Recognition of a DUF2249 protein by an antibody Fv

A methionine on one helix of the target, a DUF2249 domain-containing protein from Pseudomonadota, lay against both a phenylalanine and a leucine of the starting antibody. The site around it took in a proline-bearing loop and a further helical stretch that mixed charged and nonpolar side chains. Every structure and every effect on binding described here was predicted by computation, not measured.

Target sequence: MPSHELDLRHLEAPEPMVRALDAANRLAPGGAVAIVAPRLPRPLLMELAHMGFDAEPEEAQADGSVRVVIRRPDDAETAA

Starting Fv: VH: EVQLVESGGGLIQPGGSLRLSCAASGFEFEDFFMSWVRQAPGKGLEWVSVIYDDGNTHYADSVKGRFTISRDNSKNTLYLQMSSLRAEDTAVYYCARHLGLSLDYWGQGTMVTVSS VL: DIQMTQSPFTLSASVGDRVTITCRASQSISNRLNWYQQKPGKAPKLLIYAANRLYSGVPSRFSGSESGTDFTLTISSLQPEDFATYYCQQRYSVPWTFGQGTKVEIK

Predicted starting complex, target first:
């Protein structure tokens, strides 16, 4: 489990997207970060996929928020 | 294949109103942020407005209070309602789809000319 | 508003040349910088996002870099189809301002 979690639930669009992408971009190869978005962040998941990152949304919480674990693969894994 | 087709441009007098439409196809329209970007003849690009997937909106200061961006997800259509038009609003208006924070697909544009 | 200053405004080059275009932000914008290519009469096309990530289908001769508030687009060996106008755009905060453009012309 990642040691850091970004709570983005208090932010209006586009700030959850902006902050999540910034956090992902700072990851070292093989690194991970968790975010908590106010709702299932489909546009974020699509951009992360284009970047070659893994993003694993968890089931929605009672308040509708979604926790997503974002992983940057090792460089060797993306070369294939 | 992603396609964006703008329409509704034309010649209008200052103070007039015009509604632009952008028909989208080839993707799940409701999931995406959408923008209007304009380009005056012989000039550079200017971002105009964005509408997000949650319905929130932002505008450039030059158009705030005069332009309204909206979307109809059931019709896969983006709109720009323009009012109190000025000569400096003369431009080709592009509809563009967001890939996160980038504009990865653009329409071919529709020309708006504001002249006496 | 964040101002984006491109240089040069116009650049004359020959096929095969290495071309460098610079964009400077008026404040720190992290890596939130895109590059677009526009040919006459056509809509712009995304080349590079997040300062240095190549968009799908863009030739590898294009690259982007950053140093502080300075961002650079490089074309390693200019091709005939690369004669166009290039724009940077910051995506740090609304309004998402563009640079004024750099026209790359045939020498």
């Amino acid at each position: 489990m990642p040691s850091h979690e970004l709570d983005l639930r208090h932010l209006e669009a586009p700030e959850p997207m902006v902050r999540a992408l910034d956090a992902a971009n700072r990851l070292a190869p093989g690194g991970a970060v968790a975010i908590v978005a106010p709702r299932l962040p489909r546009p974020l998941l699509m951009e992360l996929a284009h970047m070659g990152f893994d993003a694993e949304p968890e089931e929605a919480q009672a308040d509708g928020s979604v926790r997503v674990v974002i992983r940057r693969p090792d460089d060797a894994e993306t070369a294939a | 294949e992603v396609q964006l087709v703008e329409s509704g441009g034309g010649l209008i007098q200052p103070g007039g109103s015009l509604r632009l439409s952008c028909a989208a196809s080839g993707f799940e329209f409701e999931d995406f942020f959408m923008s209007w970007v304009r380009q005056a003849p012989g000039k550079g690009l200017e971002w105009v407005s964005v509408i997000y997937d949650d319905g929130n909106t932002h505008y450039a200061d030059s158009v705030k209070g005069r332009f309204t961006i909206s979307r109809d997800n059931s019709k896969n259509t983006l709109y720009l309602q323009m009012s109190s038009l000025r000569a400096e609003d003369t431009a080709v208006y592009y509809c563009a789809r967001h890939l996160g924070l980038s504009l990865d697909y653009w329409g071919q544009g529709t020309m708006v000319t504001v002249s006496s | 508003d964040i101002q984006m200053t491109q240089s040069p405004f116009t650049l004359s080059a020959s096929v095969g040349d290495r071309v460098t275009i610079t964009c400077r932000a008026s404040q720190s914008i992290s890596n939130r910088l895109n590059w677009y290519q526009q040919k006459p009469g056509k809509a712009p096309k995304l080349l590079i996002y997040a300062a240095n990530r190549l968009y799908s289908g863009v030739p590898s001769r294009f690259s982007g870099s950053e140093s502080g508030t300075d961002f650079t687009l490089t074309i390693s060996s200019l091709q005939p189809e690369d004669f166009a106008t290039y724009y940077c755009q910051q995506r740090y905060s609304v309004p998402w301002t563009f640079g004024q453009g750099t026209k790359v012309e045939i020498k």

Antibody residues are marked HC for heavy chain or LC for light chain and numbered sequentially along each; unmarked residues belong to the target. Each candidate was made from the best design so far, the incumbent, and compared with it.

The first candidate combined HC mutations F to Y at position 32, D to M at 53 and L to Y at 99, and scored far below the start. HC F32 had rested on M46 and HC L99 on E47 and H50, while HC D53 grazed P43. No reliable pose emerged, so crowding by the larger tyrosines was only a conjecture.

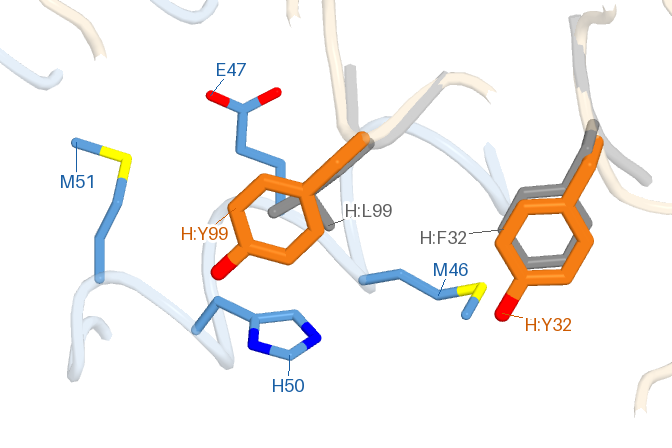
HC L to Y at 99 and F to Y at 32, overlaid on the incumbent's pose near M46, E47 and H50, with old side chains gray, new ones orange and target residues blue. Here and below, any dashes link polar atoms that lie close in one sampled model; the description keeps to bonds found in a majority of the models.

HC F to W at position 33 and G to E at 100, with LC S to Y at 30, were expected to hurt. The tryptophan reached P14 as well as M17, but HC E100 replaced a backbone hydrogen bond to E47 with a close, probably repulsive, approach of like charges. The hydrogen bond from LC S30 to D22 disappeared, and HC L101 left M17.

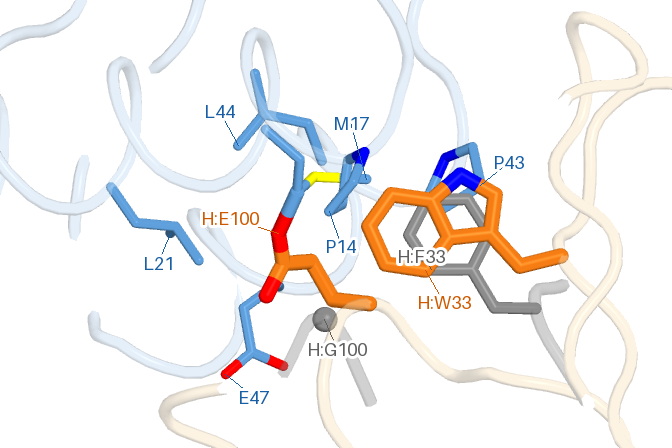
HC G to E at 100 and F to W at 33, with P14, M17, L21 and E47.

A lone mutation, HC Y to F at position 52, was inferior by the score. Either ring lay against A13 and P14, and HC D53 even gained a salt bridge to R39. The hydroxyl apparently mattered, though the contacts did not show why.

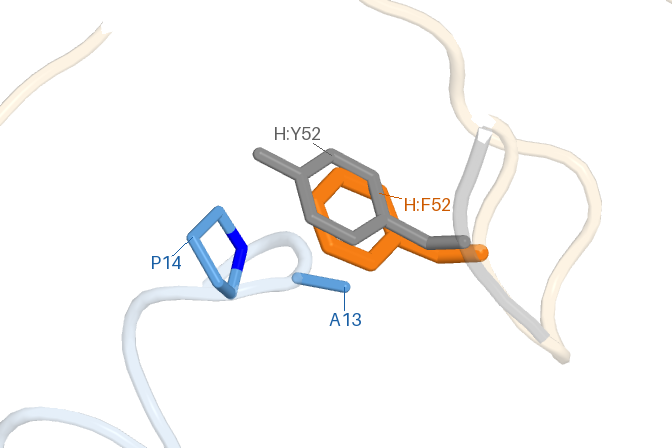
HC Y to F at 52, beside A13 and P14.

HC D to L at position 54 and N to F at 56, with LC R to Y at 32, scored far below the incumbent. The original residues had supplied, respectively, a salt bridge to R39, a hydrogen bond to the A13 backbone and contact with V18. The candidate could not be placed with confidence; removing the charge partner of R39 was one plausible cost.

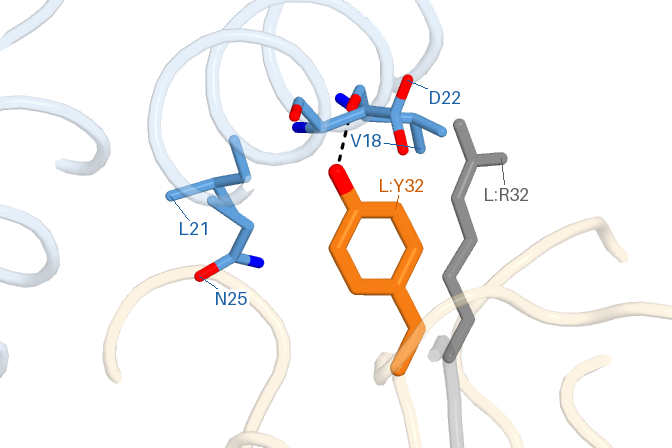
LC R to Y at 32, with V18, L21, D22 and N25.

The candidate bearing HC F to A at position 32, HC G to S at 100 and LC S to V at 30 was inferior by the score. HC S100 touched M17 and hydrogen-bonded to E47, and LC Y49 gained a bond to H50. However, HC A32 lost M46 and LC V30 lost D22, which may have outweighed those gains.

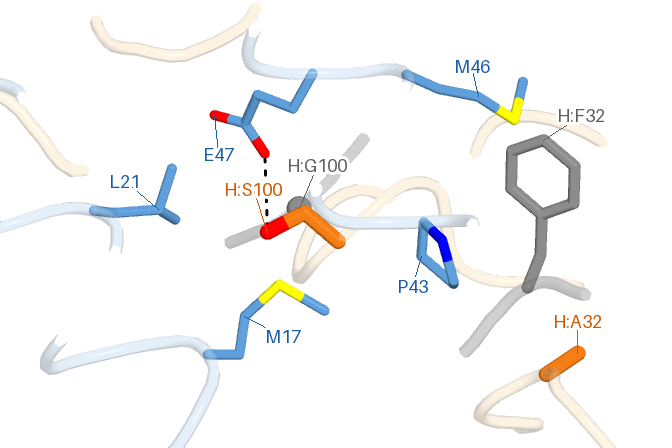
HC G to S at 100 and F to A at 32, with M17, M46 and E47.

LC R to N at position 53 scored about level with the incumbent and was not kept. Arginine had leaned on M51, whereas the shorter asparagine only brushed it, suggesting that this contact contributed little at that stage.

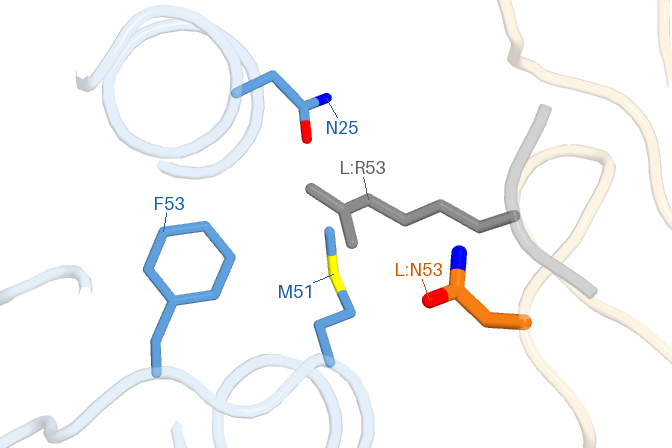
LC R to N at 53, near N25, M51 and F53.

Four HC mutations, D to N at position 31, F to A at 33, Y to H at 52 and L to F at 101, were together expected to hurt greatly. They disturbed the partners of R42, of A13 and P14, and of the nonpolar patch formed by M17, V18 and L21. Without a dependable pose, the effect of removing one ring beside M17 and adding another remained uncertain.

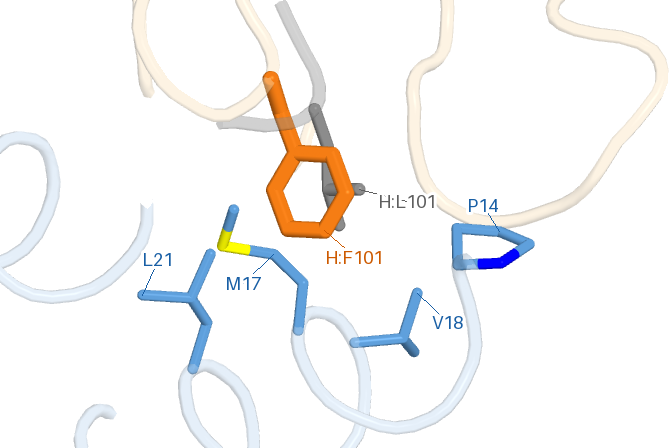
HC L to F at 101, among P14, M17, V18 and L21.

HC D to Y at position 31 and F to Y at 33, with LC R to F at 32, scored above the start and gave a new incumbent. HC Y31 stayed against R42, HC Y33 spanned M17 and now P43, and LC F32 covered L21 as well as V18. HC D54 also settled against R39, and LC W96 against P14. Broader burial of nonpolar surface was a likely reason, although no single mutation could be credited.

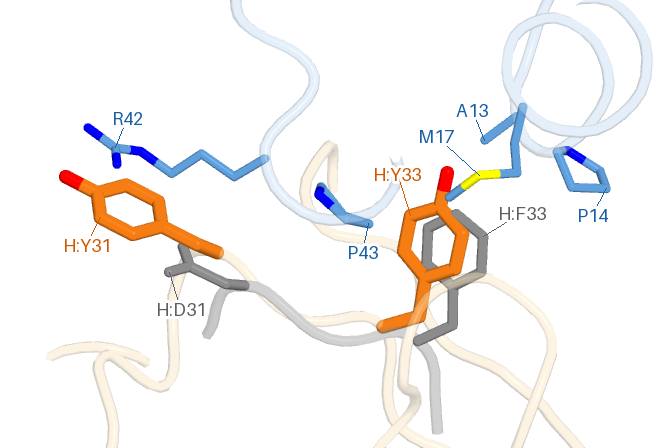
HC F to Y at 33 and D to Y at 31, with M17, R42 and P43.

Next came HC Y to F at position 52, with LC N to S at 31 and Y to P at 49, a set inferior by the score. LC S31 lost the asparagine's hydrogen bond to N25. The framework residue LC Y49 had lain against E47 and H50 and bonded to the H50 backbone, but proline scarcely reached E47. A new salt bridge from LC R91 to E47 evidently did not compensate.

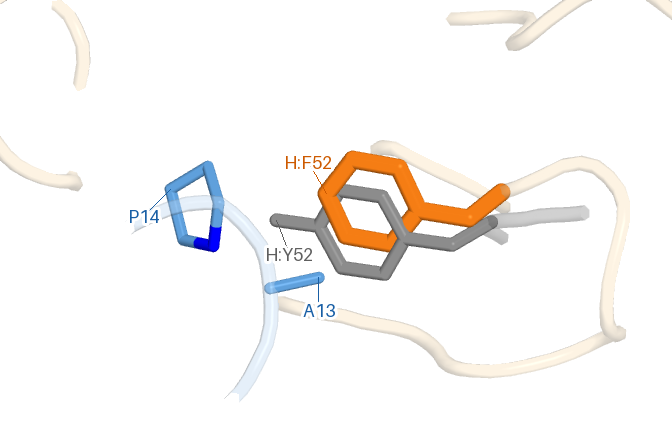
HC Y to F at 52, shown with A13 and P14.

HC Y to K at position 33, D to T at 53 and G to F at 100, plus LC Y to S at 49, scored far below the incumbent. No trustworthy complex was modelled. The rings covering M17, P43 and H50 were gone, and phenylalanine may have lacked room where glycine had skimmed M17, P43 and E47.

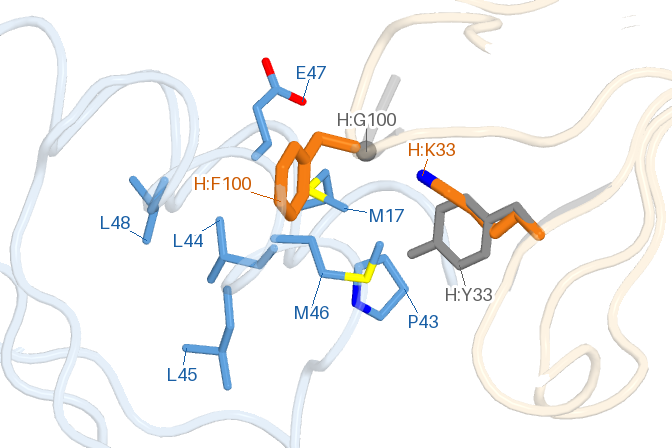
HC G to F at 100 and Y to K at 33, overlaid on the incumbent's pose near M17, P43 and E47.

With HC Y to S at position 31, F to W at 32 and N to D at 56, and LC F to Y at 32, the design was greatly inferior by the score. The rings facing R42, M46, V18 and L21 had all changed at once, and the pose was too uncertain to identify a cause.

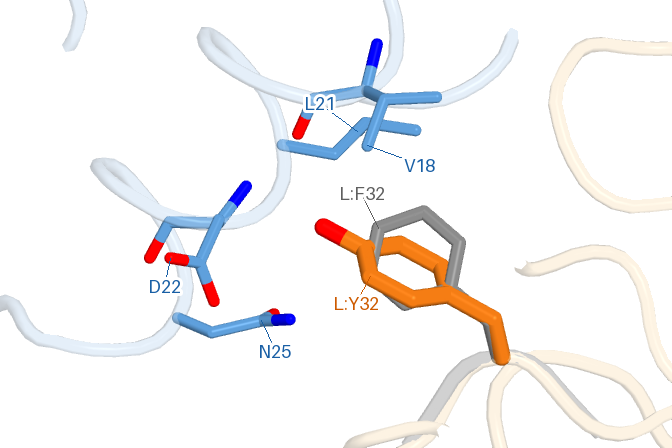
LC F to Y at 32, overlaid on the incumbent's pose near V18, L21, D22 and N25.

HC Y to N at position 31 and Y to R at 33, with LC Y to F at 55, were expected to hurt severely. LC Y55 had merely grazed H50, whereas the HC tyrosines had covered R42, M17 and P43. A charge facing methionine and proline seemed a poor match, but no firm pose confirmed this.

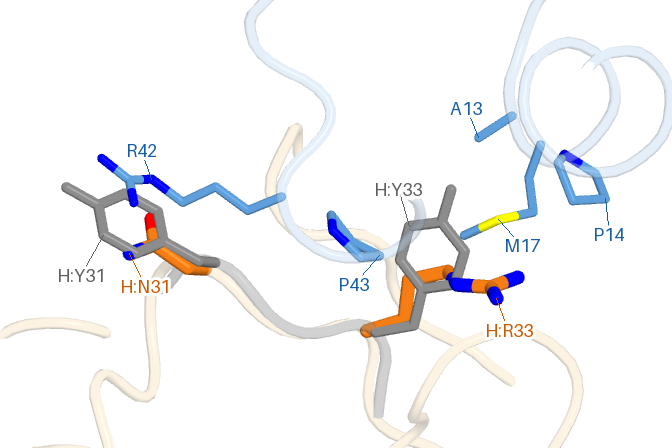
HC Y to R at 33 and Y to N at 31, overlaid on the incumbent's pose near M17, R42 and P43.

Combining HC L to I at position 99 with LC N to Q at 31 and R to N at 53 put the score far below the incumbent's. HC I99 retained M46 and H50. LC Q31 touched N25 without the former hydrogen bond, and LC N53 lost both the arginine's packing against M51 and the bond it by then made to that residue's backbone. These polar losses may have added up.

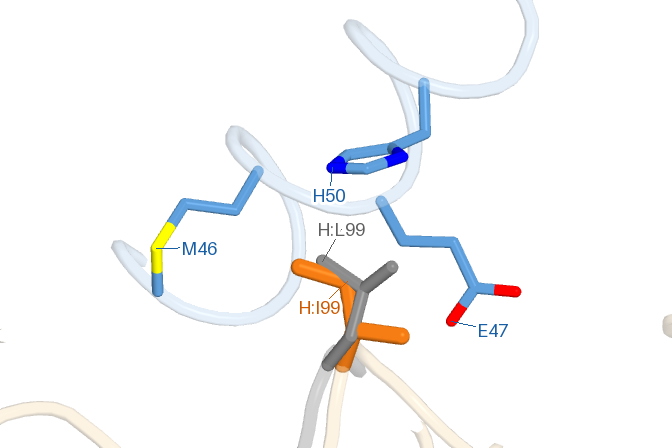
HC L to I at 99, with M46, E47 and H50.

LC N to F at position 31, on its own, was superior by the score and was carried forward. A hydrogen bond to N25 gave way to a ring lying across L21, N25 and M51. Covering leucine and methionine from both helical stretches was apparently worth more than the polar contact.

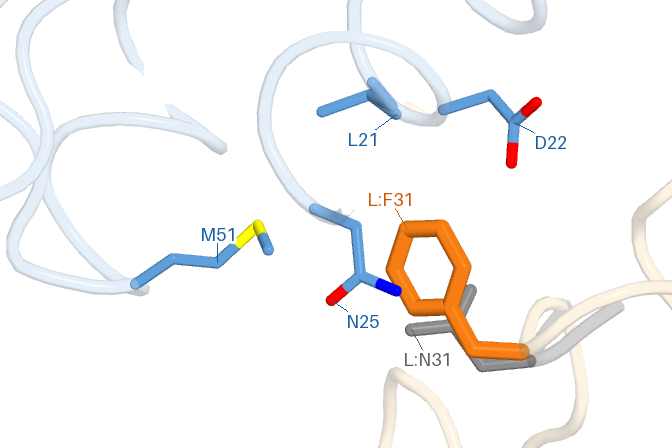
LC N to F at 31, among L21, D22, N25 and M51.

HC G to A at position 100, with LC Y to R at 49 and R to I at 91, scored below this incumbent. HC A100 met M17 and E47, and LC R49 formed a salt bridge with E47. The tyrosine's hydrogen bonds to H50 and its cover of H50 and M51 were lost, however, as were the HC L99 contact with M46 and the HC L101 backbone bond to E47. The charge pair seemed an insufficient exchange.

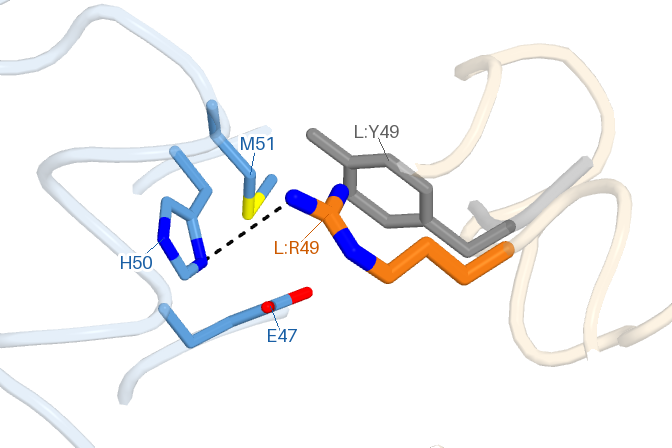
LC Y to R at 49, beside E47, H50 and M51.

HC F to H at position 32 and N to S at 56, with LC N to S at 52, were expected to help and were adopted. Histidine rested on M46 as phenylalanine had, HC S56 just reached A13, and LC position 52 still made no lasting contact. These contacts did not explain the gain.

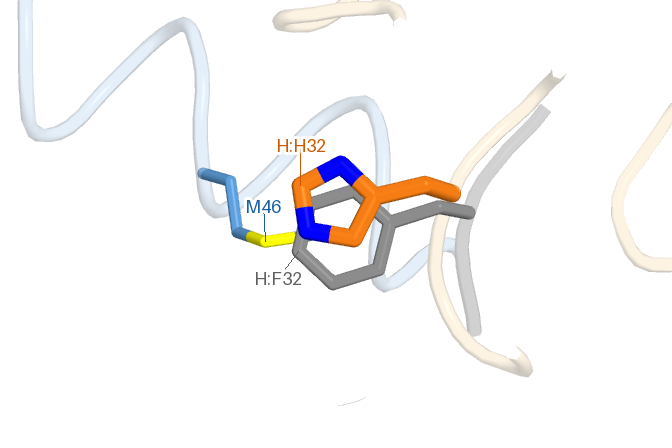
HC F to H at 32, beside M46.

HC F to I at position 29, with LC S to L at 30, R to G at 91 and S to K at 93, scored above the incumbent and replaced it. LC L30 lay against D22 in place of the serine's hydrogen bond, while the other new residues had no persistent target contact. HC L99 lost M46, and HC L101 lost L21 and its backbone bond to E47, leaving the improvement without a clear structural explanation.

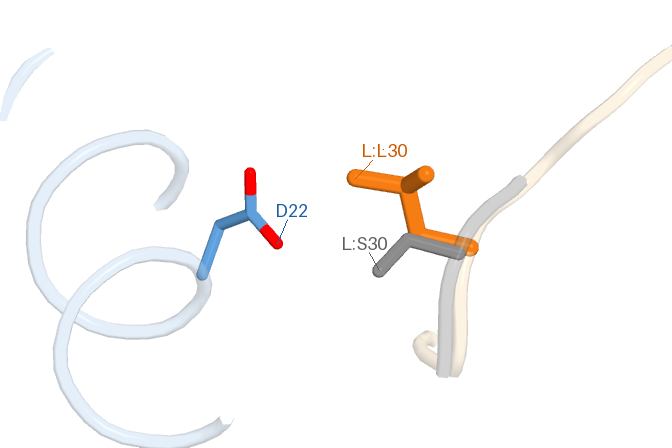
LC S to L at 30, beside D22.

That candidate was the best overall, scoring far above the start with a confidently predicted interface. It carried HC I29, Y31, H32, Y33 and S56, and LC L30, F31, F32, S52, G91 and K93.

Final Fv: VH: EVQLVESGGGLIQPGGSLRLSCAASGFEIEYHYMSWVRQAPGKGLEWVSVIYDDGSTHYADSVKGRFTISRDNSKNTLYLQMSSLRAEDTAVYYCARHLGLSLDYWGQGTMVTVSS VL: DIQMTQSPFTLSASVGDRVTITCRASQSILFFLNWYQQKPGKAPKLLIYAASRLYSGVPSRFSGSESGTDFTLTISSLQPEDFATYYCQQGYKVPWTFGQGTKVEIK

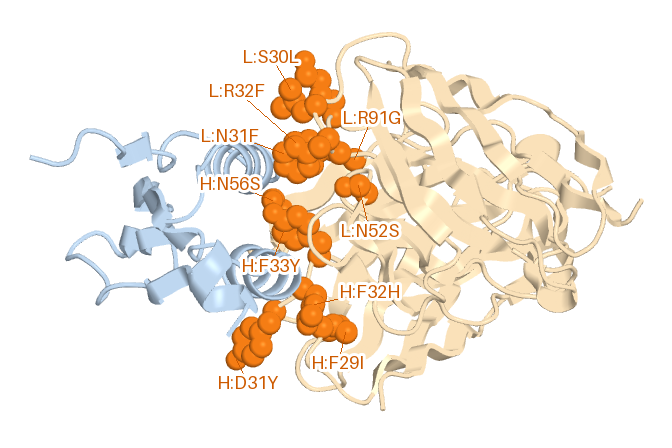
The whole final complex, with the target pale blue, the antibody pale orange and side chains that differ from the start as orange spheres.

The predictions favored broad aromatic and aliphatic cover of the target's nonpolar surface: HC Y33 and L101 over M17, LC F32 over V18 and L21, and LC F31, the only gain isolated by a single mutation, over L21 and N25. Around these they favored HC Y52, with its hydroxyl, at A13 and P14, tyrosine at HC 31 against R42, a modest ring at HC 32 against M46, and an acid at HC 54 for R39. HC L99 and LC Y49 were the preferred partners for E47 and H50.

The choices to avoid were less certain, because most came in groups. The predictions disfavored every candidate that put a charge at HC 33, tyrosine at LC 32 or a side chain on HC G100, and every one that removed LC Y49. A new salt bridge did not by itself signal stronger predicted binding.